The target was a bacterial HicB-like antitoxin domain-containing protein.

Target sequence: MAIILKERATALTAIVEPSDGKYVIVCPELDLAAEGDTLEAAFEDLIEMAIDYAEQYMEEYDRFSQSPNRAAHAPFIQAIHAMGSKEHVKTLFT

Starting nanobody, numbered sequentially along the chain: QLQLQESGPGLVKPSETLSLTCTVSGGSISSSSLFWGWIRQPPGKGLEWIGHILRTGRALYEPSLENRVTISVDTSKNQFSLKLSSVTAADTAVYYCARGRFFPRRLHRGQGTLVTVSS

Co-folded model of the target and the binder:
Amino acid sequence: MAIILKERATALTAIVEPSDGKYVIVCPELDLAAEGDTLEAAFEDLIEMAIDYAEQYMEEYDRFSQSPNRAAHAPFIQAIHAMGSKEHVKTLFT
Amino acid sequence: QLQLQESGPGLVKPSETLSLTCTVSGGSISSSSLFWGWIRQPPGKGLEWIGHILRTGRALYEPSLENRVTISVDTSKNQFSLKLSSVTAADTAVYYCARGRFFPRRLHRGQGTLVTVSS
């Protein structure tokens, strides 16, 4: 049985906000935020954070996915977990 | 340098609401977009993450606590707070406010404050 991927359900958003000489970058789909001295540094930090979160989520999947507060994160977590590299995870962001 | 200081009553009666405030100095809550949160350590146990809030007001909580907990920010006072309702003796712990990355890693935390739940 082929499972049709829902590309729009796994697309992530990176919203950039300049803040007092730094860059802040927010991913609302996962409720994550990162900062850096450059846009590139902030984005790299966001990606690392998303990977760390996905690892934690998958380790305790039933607990996190059943939480009303976090259940909506699950499709994005699964997409991140399925990627093999930081570079592949970056392709989820638009 | 950024400093976090917990304040609030050290003794709370069962069934009442535990209320703590974290005062941030050496930096602005509103100019940092990382998240602000609370962790606790019950006697003889490990650290437990309670929840955190982004400066935008979006809050995420430990699933087992989410029906009893509220975290809020007062940017005008450079403070954030914890309210935990309907407490029992199981909520006795050292409570820490913290700044850092998402759950529960790379945290900068305060010194902690003991809250005892007792009649």

All complexes described here were computer models, and the binding outcomes drawn from them were predictions, not measurements.

The first round combined S33Y and L34N in the binder's CDR1 with R58L and Y61R in CDR2, and predicted affinity fell. S33 had rested against target V24, and L34 against target A34 and E35. R58 had formed a salt bridge with target D31, and the Y61 backbone a hydrogen bond with target N69. The variant could not be placed reliably, and no single mutation could be blamed. The starting design remained the baseline.

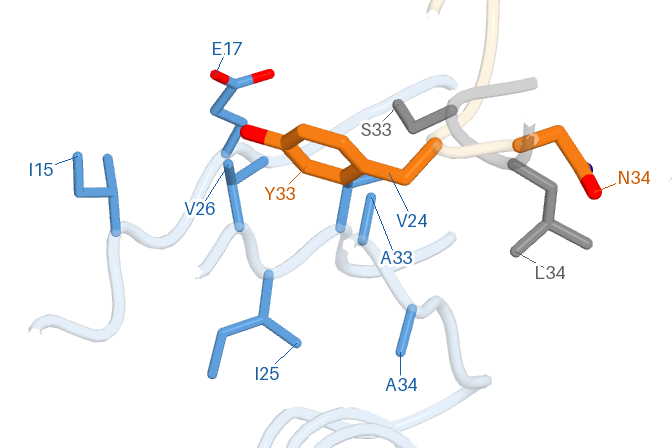
S33Y and L34N laid onto the earlier pose near target V24, A33 and A34, with old side chains gray, new ones orange and target residues blue. The close-ups each come from a single predicted structure, whose polar contacts are dashed; the text goes by what most predictions agree on, which may be fewer bonds.

R58M, tried alone in CDR2, lowered predicted affinity. Arginine had both packed against target D31 and paired with its negative charge, whereas methionine is uncharged. Losing that pairing without compensation may have been the cost, although the variant's pose was uncertain.

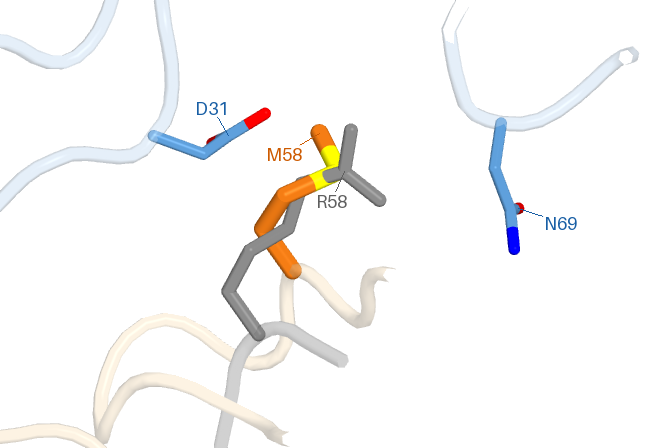
R58M beside target D31 and N69.

With A59L in CDR2 and P104N in CDR3, predicted affinity fell. A59 had hydrogen-bonded to target N69 through its backbone, and P104 had made no lasting contact. The model gave no dependable pose, and the old contacts did not explain the decline.

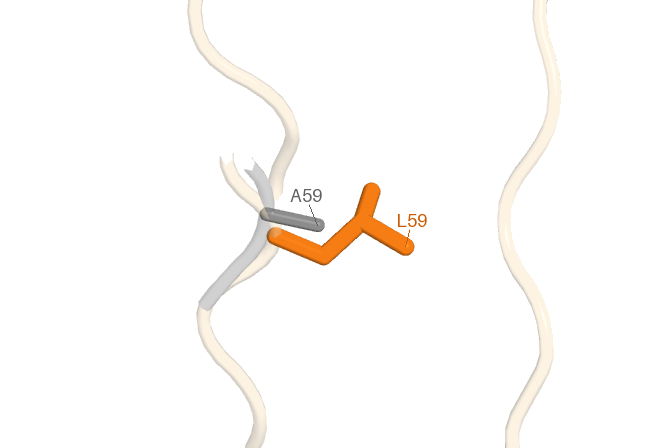
A59L, with no target residue close enough to draw.

The CDR3 pair R101N and P104L left predicted affinity about level. Position 101 lost its salt bridge to target D45 but still touched target M49, now joined by L104. Binder R106 took over the bridge to D45, while binder A59 lost its bond to target N69. The substitute positive charge plausibly covered for the missing arginine. The baseline was kept.

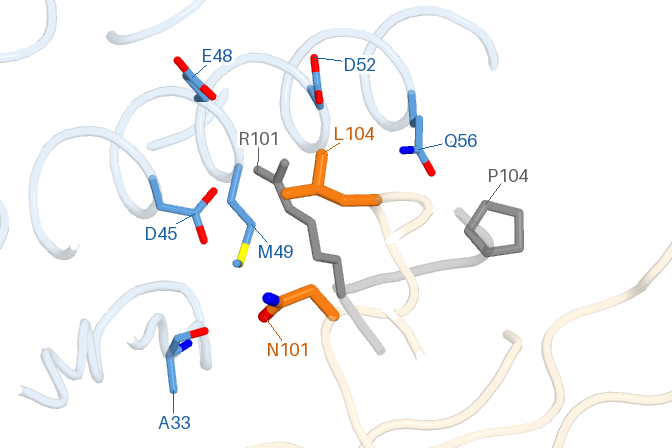
R101N and P104L near target D45, M49 and D52.

Predicted affinity dropped with L60F in CDR2. Leucine had nestled among target D31, N69 and H73. A larger, flat ring may have fitted that space poorly, but there was no trustworthy pose to confirm it.

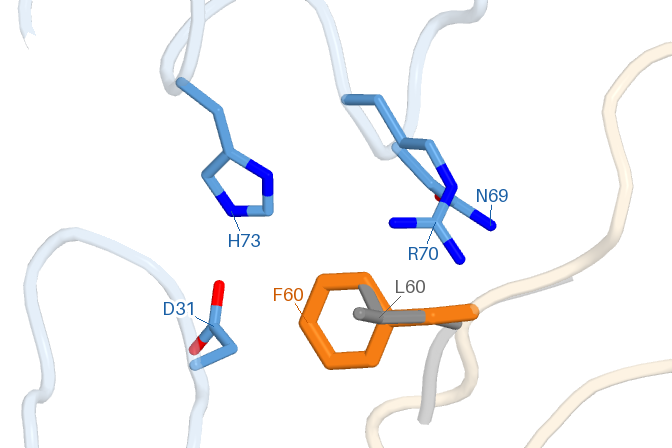
L60F among target D31, N69, R70 and H73.

The next round joined L54F in CDR2 to F102Y, F103G and R105N in CDR3, and predicted affinity fell. F102 had lain against target L32, Y53 and R70, and F103 against target Q56. L54 had only grazed the target, and R105 had no regular partner. Adding a hydroxyl to one ring and deleting the other could have disturbed the packing, though the pose was unresolved and the effects were inseparable.

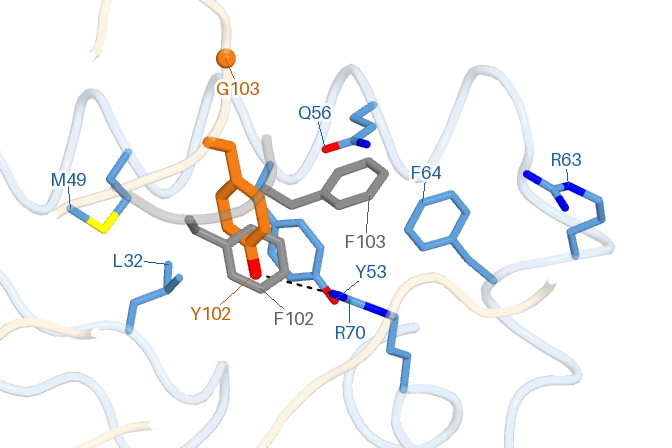
F102Y and F103G near target L32, Y53, Q56 and R70.

L60H in CDR2 together with R105L in CDR3 reduced predicted affinity. No convincing pose emerged. Because R105 had held no steady contact, suspicion rested on the loss of leucine's packing against target D31, N69 and H73. Histidine, like phenylalanine, put a rigid ring in place of a branched aliphatic chain.

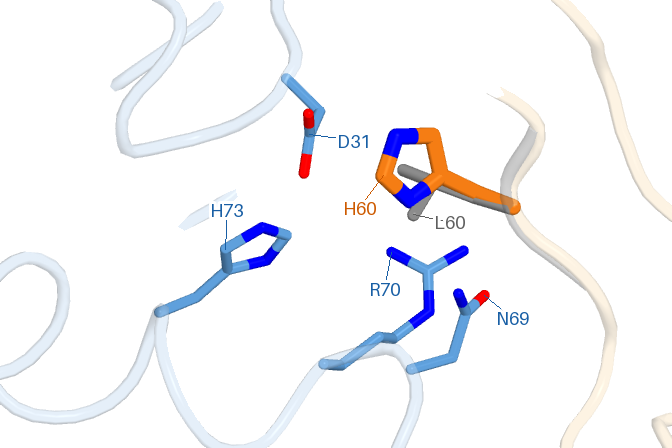
L60H laid onto the earlier pose beside target D31, N69, R70 and H73.

When R105L was paired with R101K in CDR3, predicted affinity barely moved. Lysine preserved the salt bridge to target D45. Binder P104 gained contact with target D52, while binder A59, L60 and F102 each lost a contact. The baseline stood, but the tolerance of R105L here pointed further toward L60H as the previous round's liability.

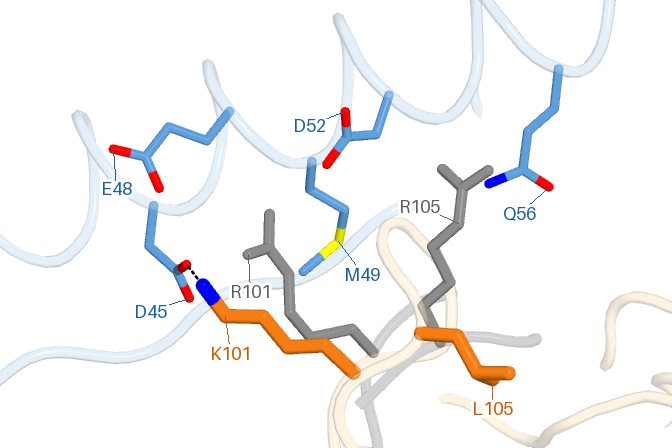
R101K and R105L near target D45, M49 and D52.

S32G and S33A in CDR1 raised predicted affinity. Neither new residue touched the target steadily, and position 33 gave up its contact with target V24. Elsewhere, binder F102 reached target D52 and binder R105 formed a salt bridge with it, while binder L60 and R101 left target N69 and M49, respectively. The smaller residues may have let the nanobody settle differently, though the local contacts offered no explanation. Both mutations entered the baseline.

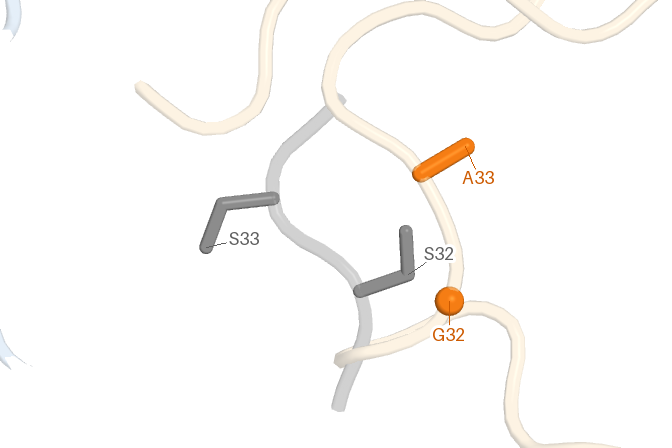
S32G and S33A, with the old binder laid onto the new pose and no target residue close enough to draw.

The conservative CDR2 mutation R58K lowered predicted affinity. Lysine kept the packing and salt bridge with target D31 but lacked the hydrogen bond that arginine made in this baseline to the backbone of target N69. The CDR3 contacts with target D52 also disappeared. Charge alone apparently did not account for arginine's contribution.

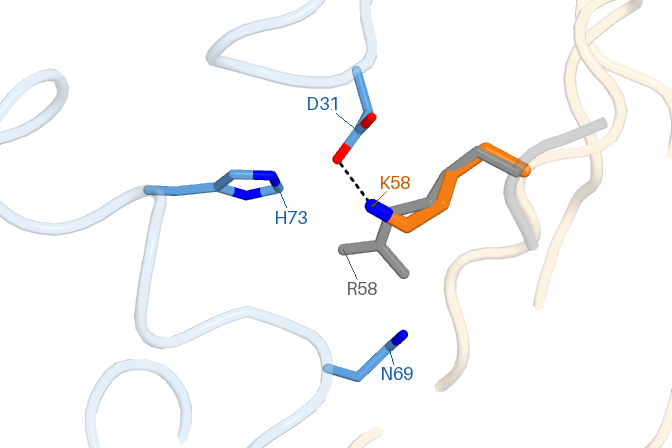
R58K beside target D31, N69 and H73.

After F102G in CDR3, predicted affinity fell sharply. The phenyl ring had packed against target L32, M49, D52 and Y53, whereas glycine merely brushed M49. This isolated mutation suggested that covering the largely hydrophobic patch was a major part of the modeled interaction.

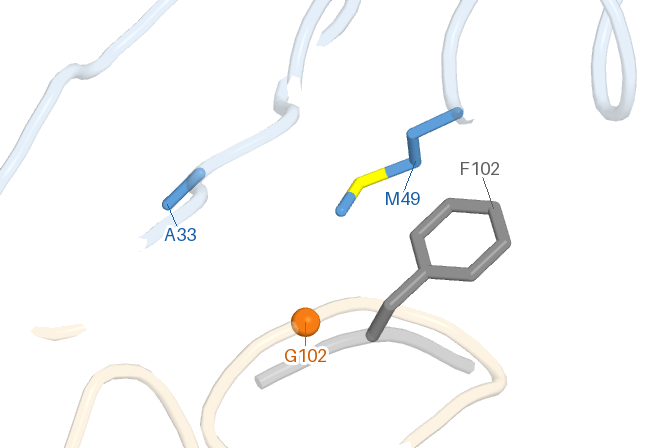
F102G near target A33 and M49, with the old binder laid onto the new pose.

R101L, one position earlier, brought a steep fall in predicted affinity. Leucine could not reproduce the salt bridge to target D45, and the variant found no reliable placement. The earlier variants with lysine or asparagine here had both retained a positive partner for D45, which implied that the pairing mattered more than which residue supplied it.

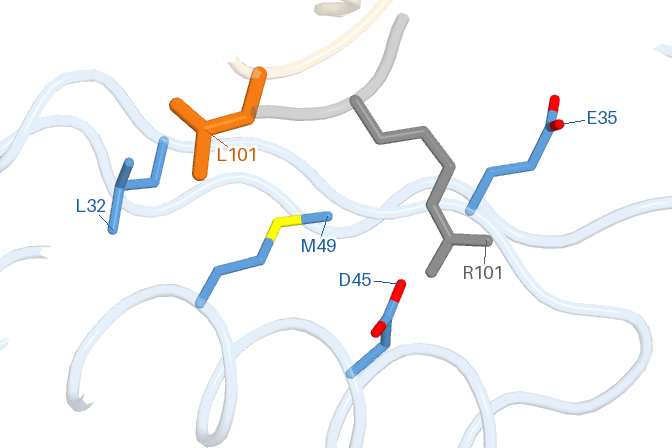
R101L near target E35, D45 and M49.

Predicted affinity rose with F35Y in CDR1. Phenylalanine had leaned on target L32; tyrosine packed against target A33 and hydrogen-bonded to its backbone. The added hydroxyl probably satisfied an available polar group on that strand while the ring still supplied packing. Although binder F102 lost contact with target D52, Y35 joined the baseline.

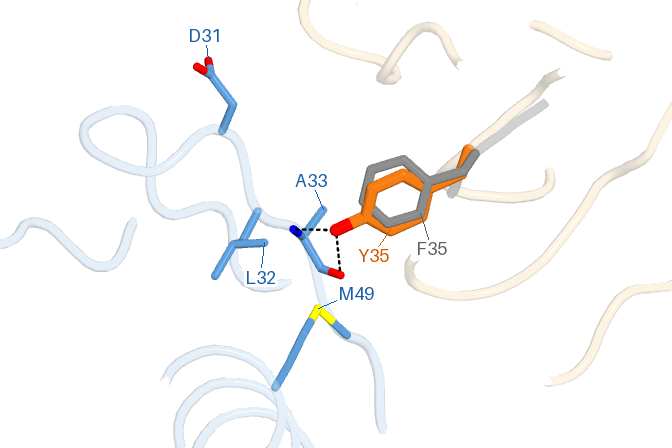
F35Y beside target D31, L32 and A33.

Combining S31R in CDR1 with T56Y, L60S and Y61Q in CDR2 sent predicted affinity far down. Position 56 exchanged contact with target V26 for packing on V24 and a hydrogen bond to E17, but R31, S60 and Q61 had no steady partners. L60's packing on target D31 and H73 was gone, as was the Y61 backbone bond to target N69. The nanobody shifted, pulling its L54 off target D31 and L32. New contacts, including a salt bridge from binder R55 to target E35, seemingly could not repay these losses.

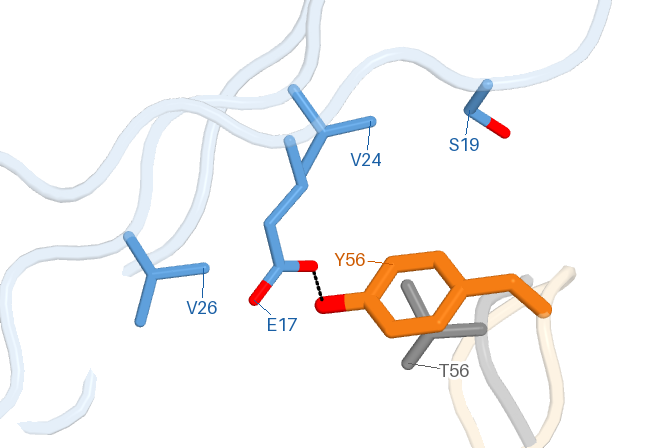
T56Y near target E17, V24 and V26, with the old binder laid onto the new pose.

A round spanning all three loops introduced L34Y, Y35F, L54V and R101K, and predicted affinity fell. L34 had lain across target V24, A33, A34 and E35, whereas Y34 scarcely reached E35, although binder A33 now engaged that strand. F35 lacked tyrosine's hydrogen bond, V54 kept target D31 but lost L32, and K101 paired with target E35 instead of D45. Undoing the favorable F35Y mutation probably contributed, but its share was not isolated.

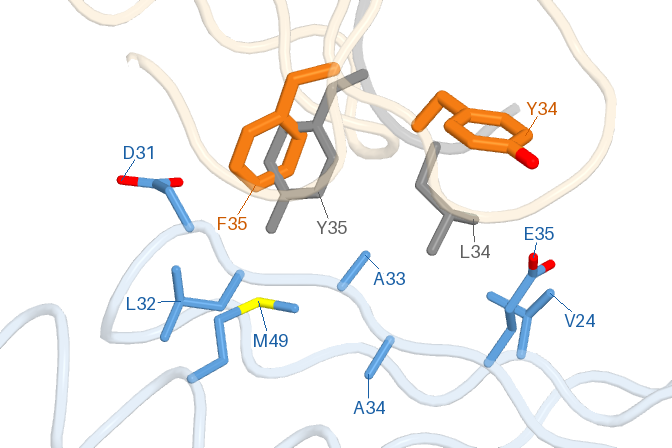
L34Y and Y35F near target V24, L32, A33 and E35.

Y35V in CDR1 with R101F in CDR3 cut predicted affinity severely. Valine lost tyrosine's hold on target A33, and F101 traded the bridge to target D45 for packing on L32, A33 and M49. The pose moved, and binder L34 came away from target V24, A33 and A34. Added hydrophobic contact appeared to be a poor substitute for these polar anchors.

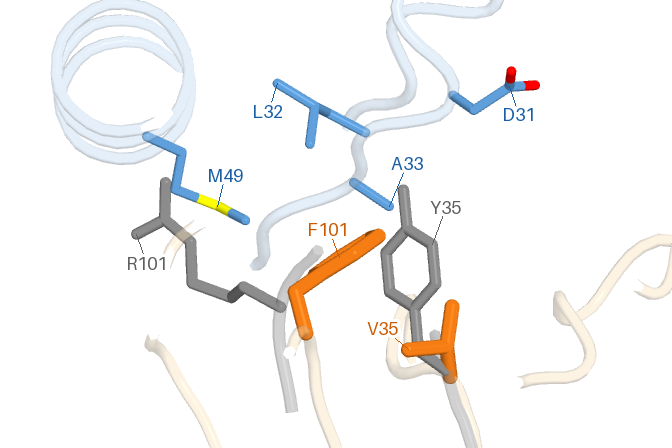
Y35V and R101F near target L32, A33 and M49, with the old binder laid onto the new pose.

With L34Y in CDR1 and L54F, R58M and A59Y in CDR2, predicted affinity rose. Position 54 moved from target D31 and L32 to V26 and A33. M58 gave up arginine's polar bonds and lay against target V26, D31 and L32. Y59 kept the backbone bond to target N69 and added packing there. Y34 made no steady contact, but binder G32 bonded to target S19, and binder A33 settled onto target V24 and A33. Since R58M alone had been unfavorable, its new surroundings may have allowed nonpolar packing to replace the salt bridge. No mutation could be credited individually, and all four were kept.

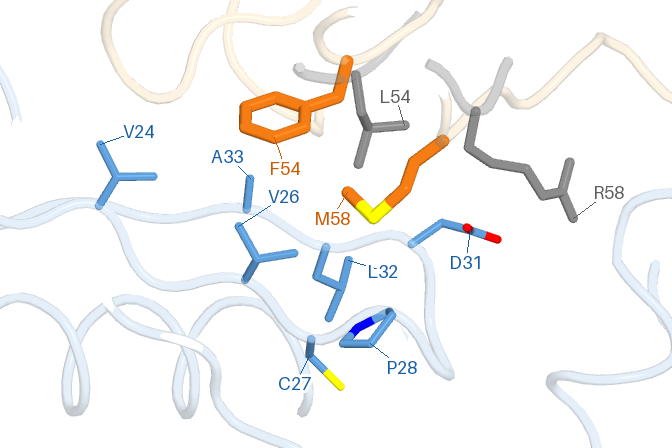
L54F and R58M near target V26, D31, L32 and A33.

This design was the best overall, with predicted affinity far above the start and a confidently modeled interface. It carried S32G, S33A, L34Y, F35Y, L54F, R58M and A59Y.

Final sequence: QLQLQESGPGLVKPSETLSLTCTVSGGSISSGAYYWGWIRQPPGKGLEWIGHIFRTGMYLYEPSLENRVTISVDTSKNQFSLKLSSVTAADTAVYYCARGRFFPRRLHRGQGTLVTVSS

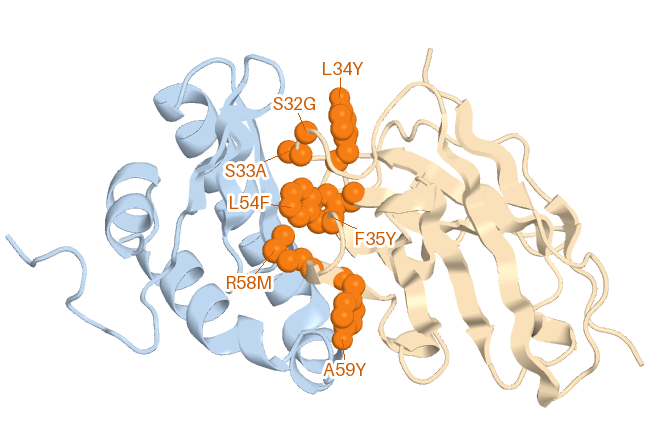
The final complex, with the target pale blue, the binder pale orange and side chains that differ from the start as orange spheres.

The predictions favored a binder that gripped both the target's strands and its neighboring helices. In CDR3, that meant a positive partner for target D45, normally R101, and a hydrophobic ring at 102 against target L32, M49 and Y53, with F103 alongside. In CDR1, they favored the small pair G32 and A33, and a tyrosine at 35 to bond with the target's backbone. In CDR2, they favored leucine at 60, backbone bonds from 59 and 61 to target N69, and F54, M58 and Y59 introduced together with Y34. They disfavored stripping the ring from 102, leaving target D45 unpaired and replacing R58 on its own, as well as variants that put a ring or serine at 60 or removed the tyrosine at 35.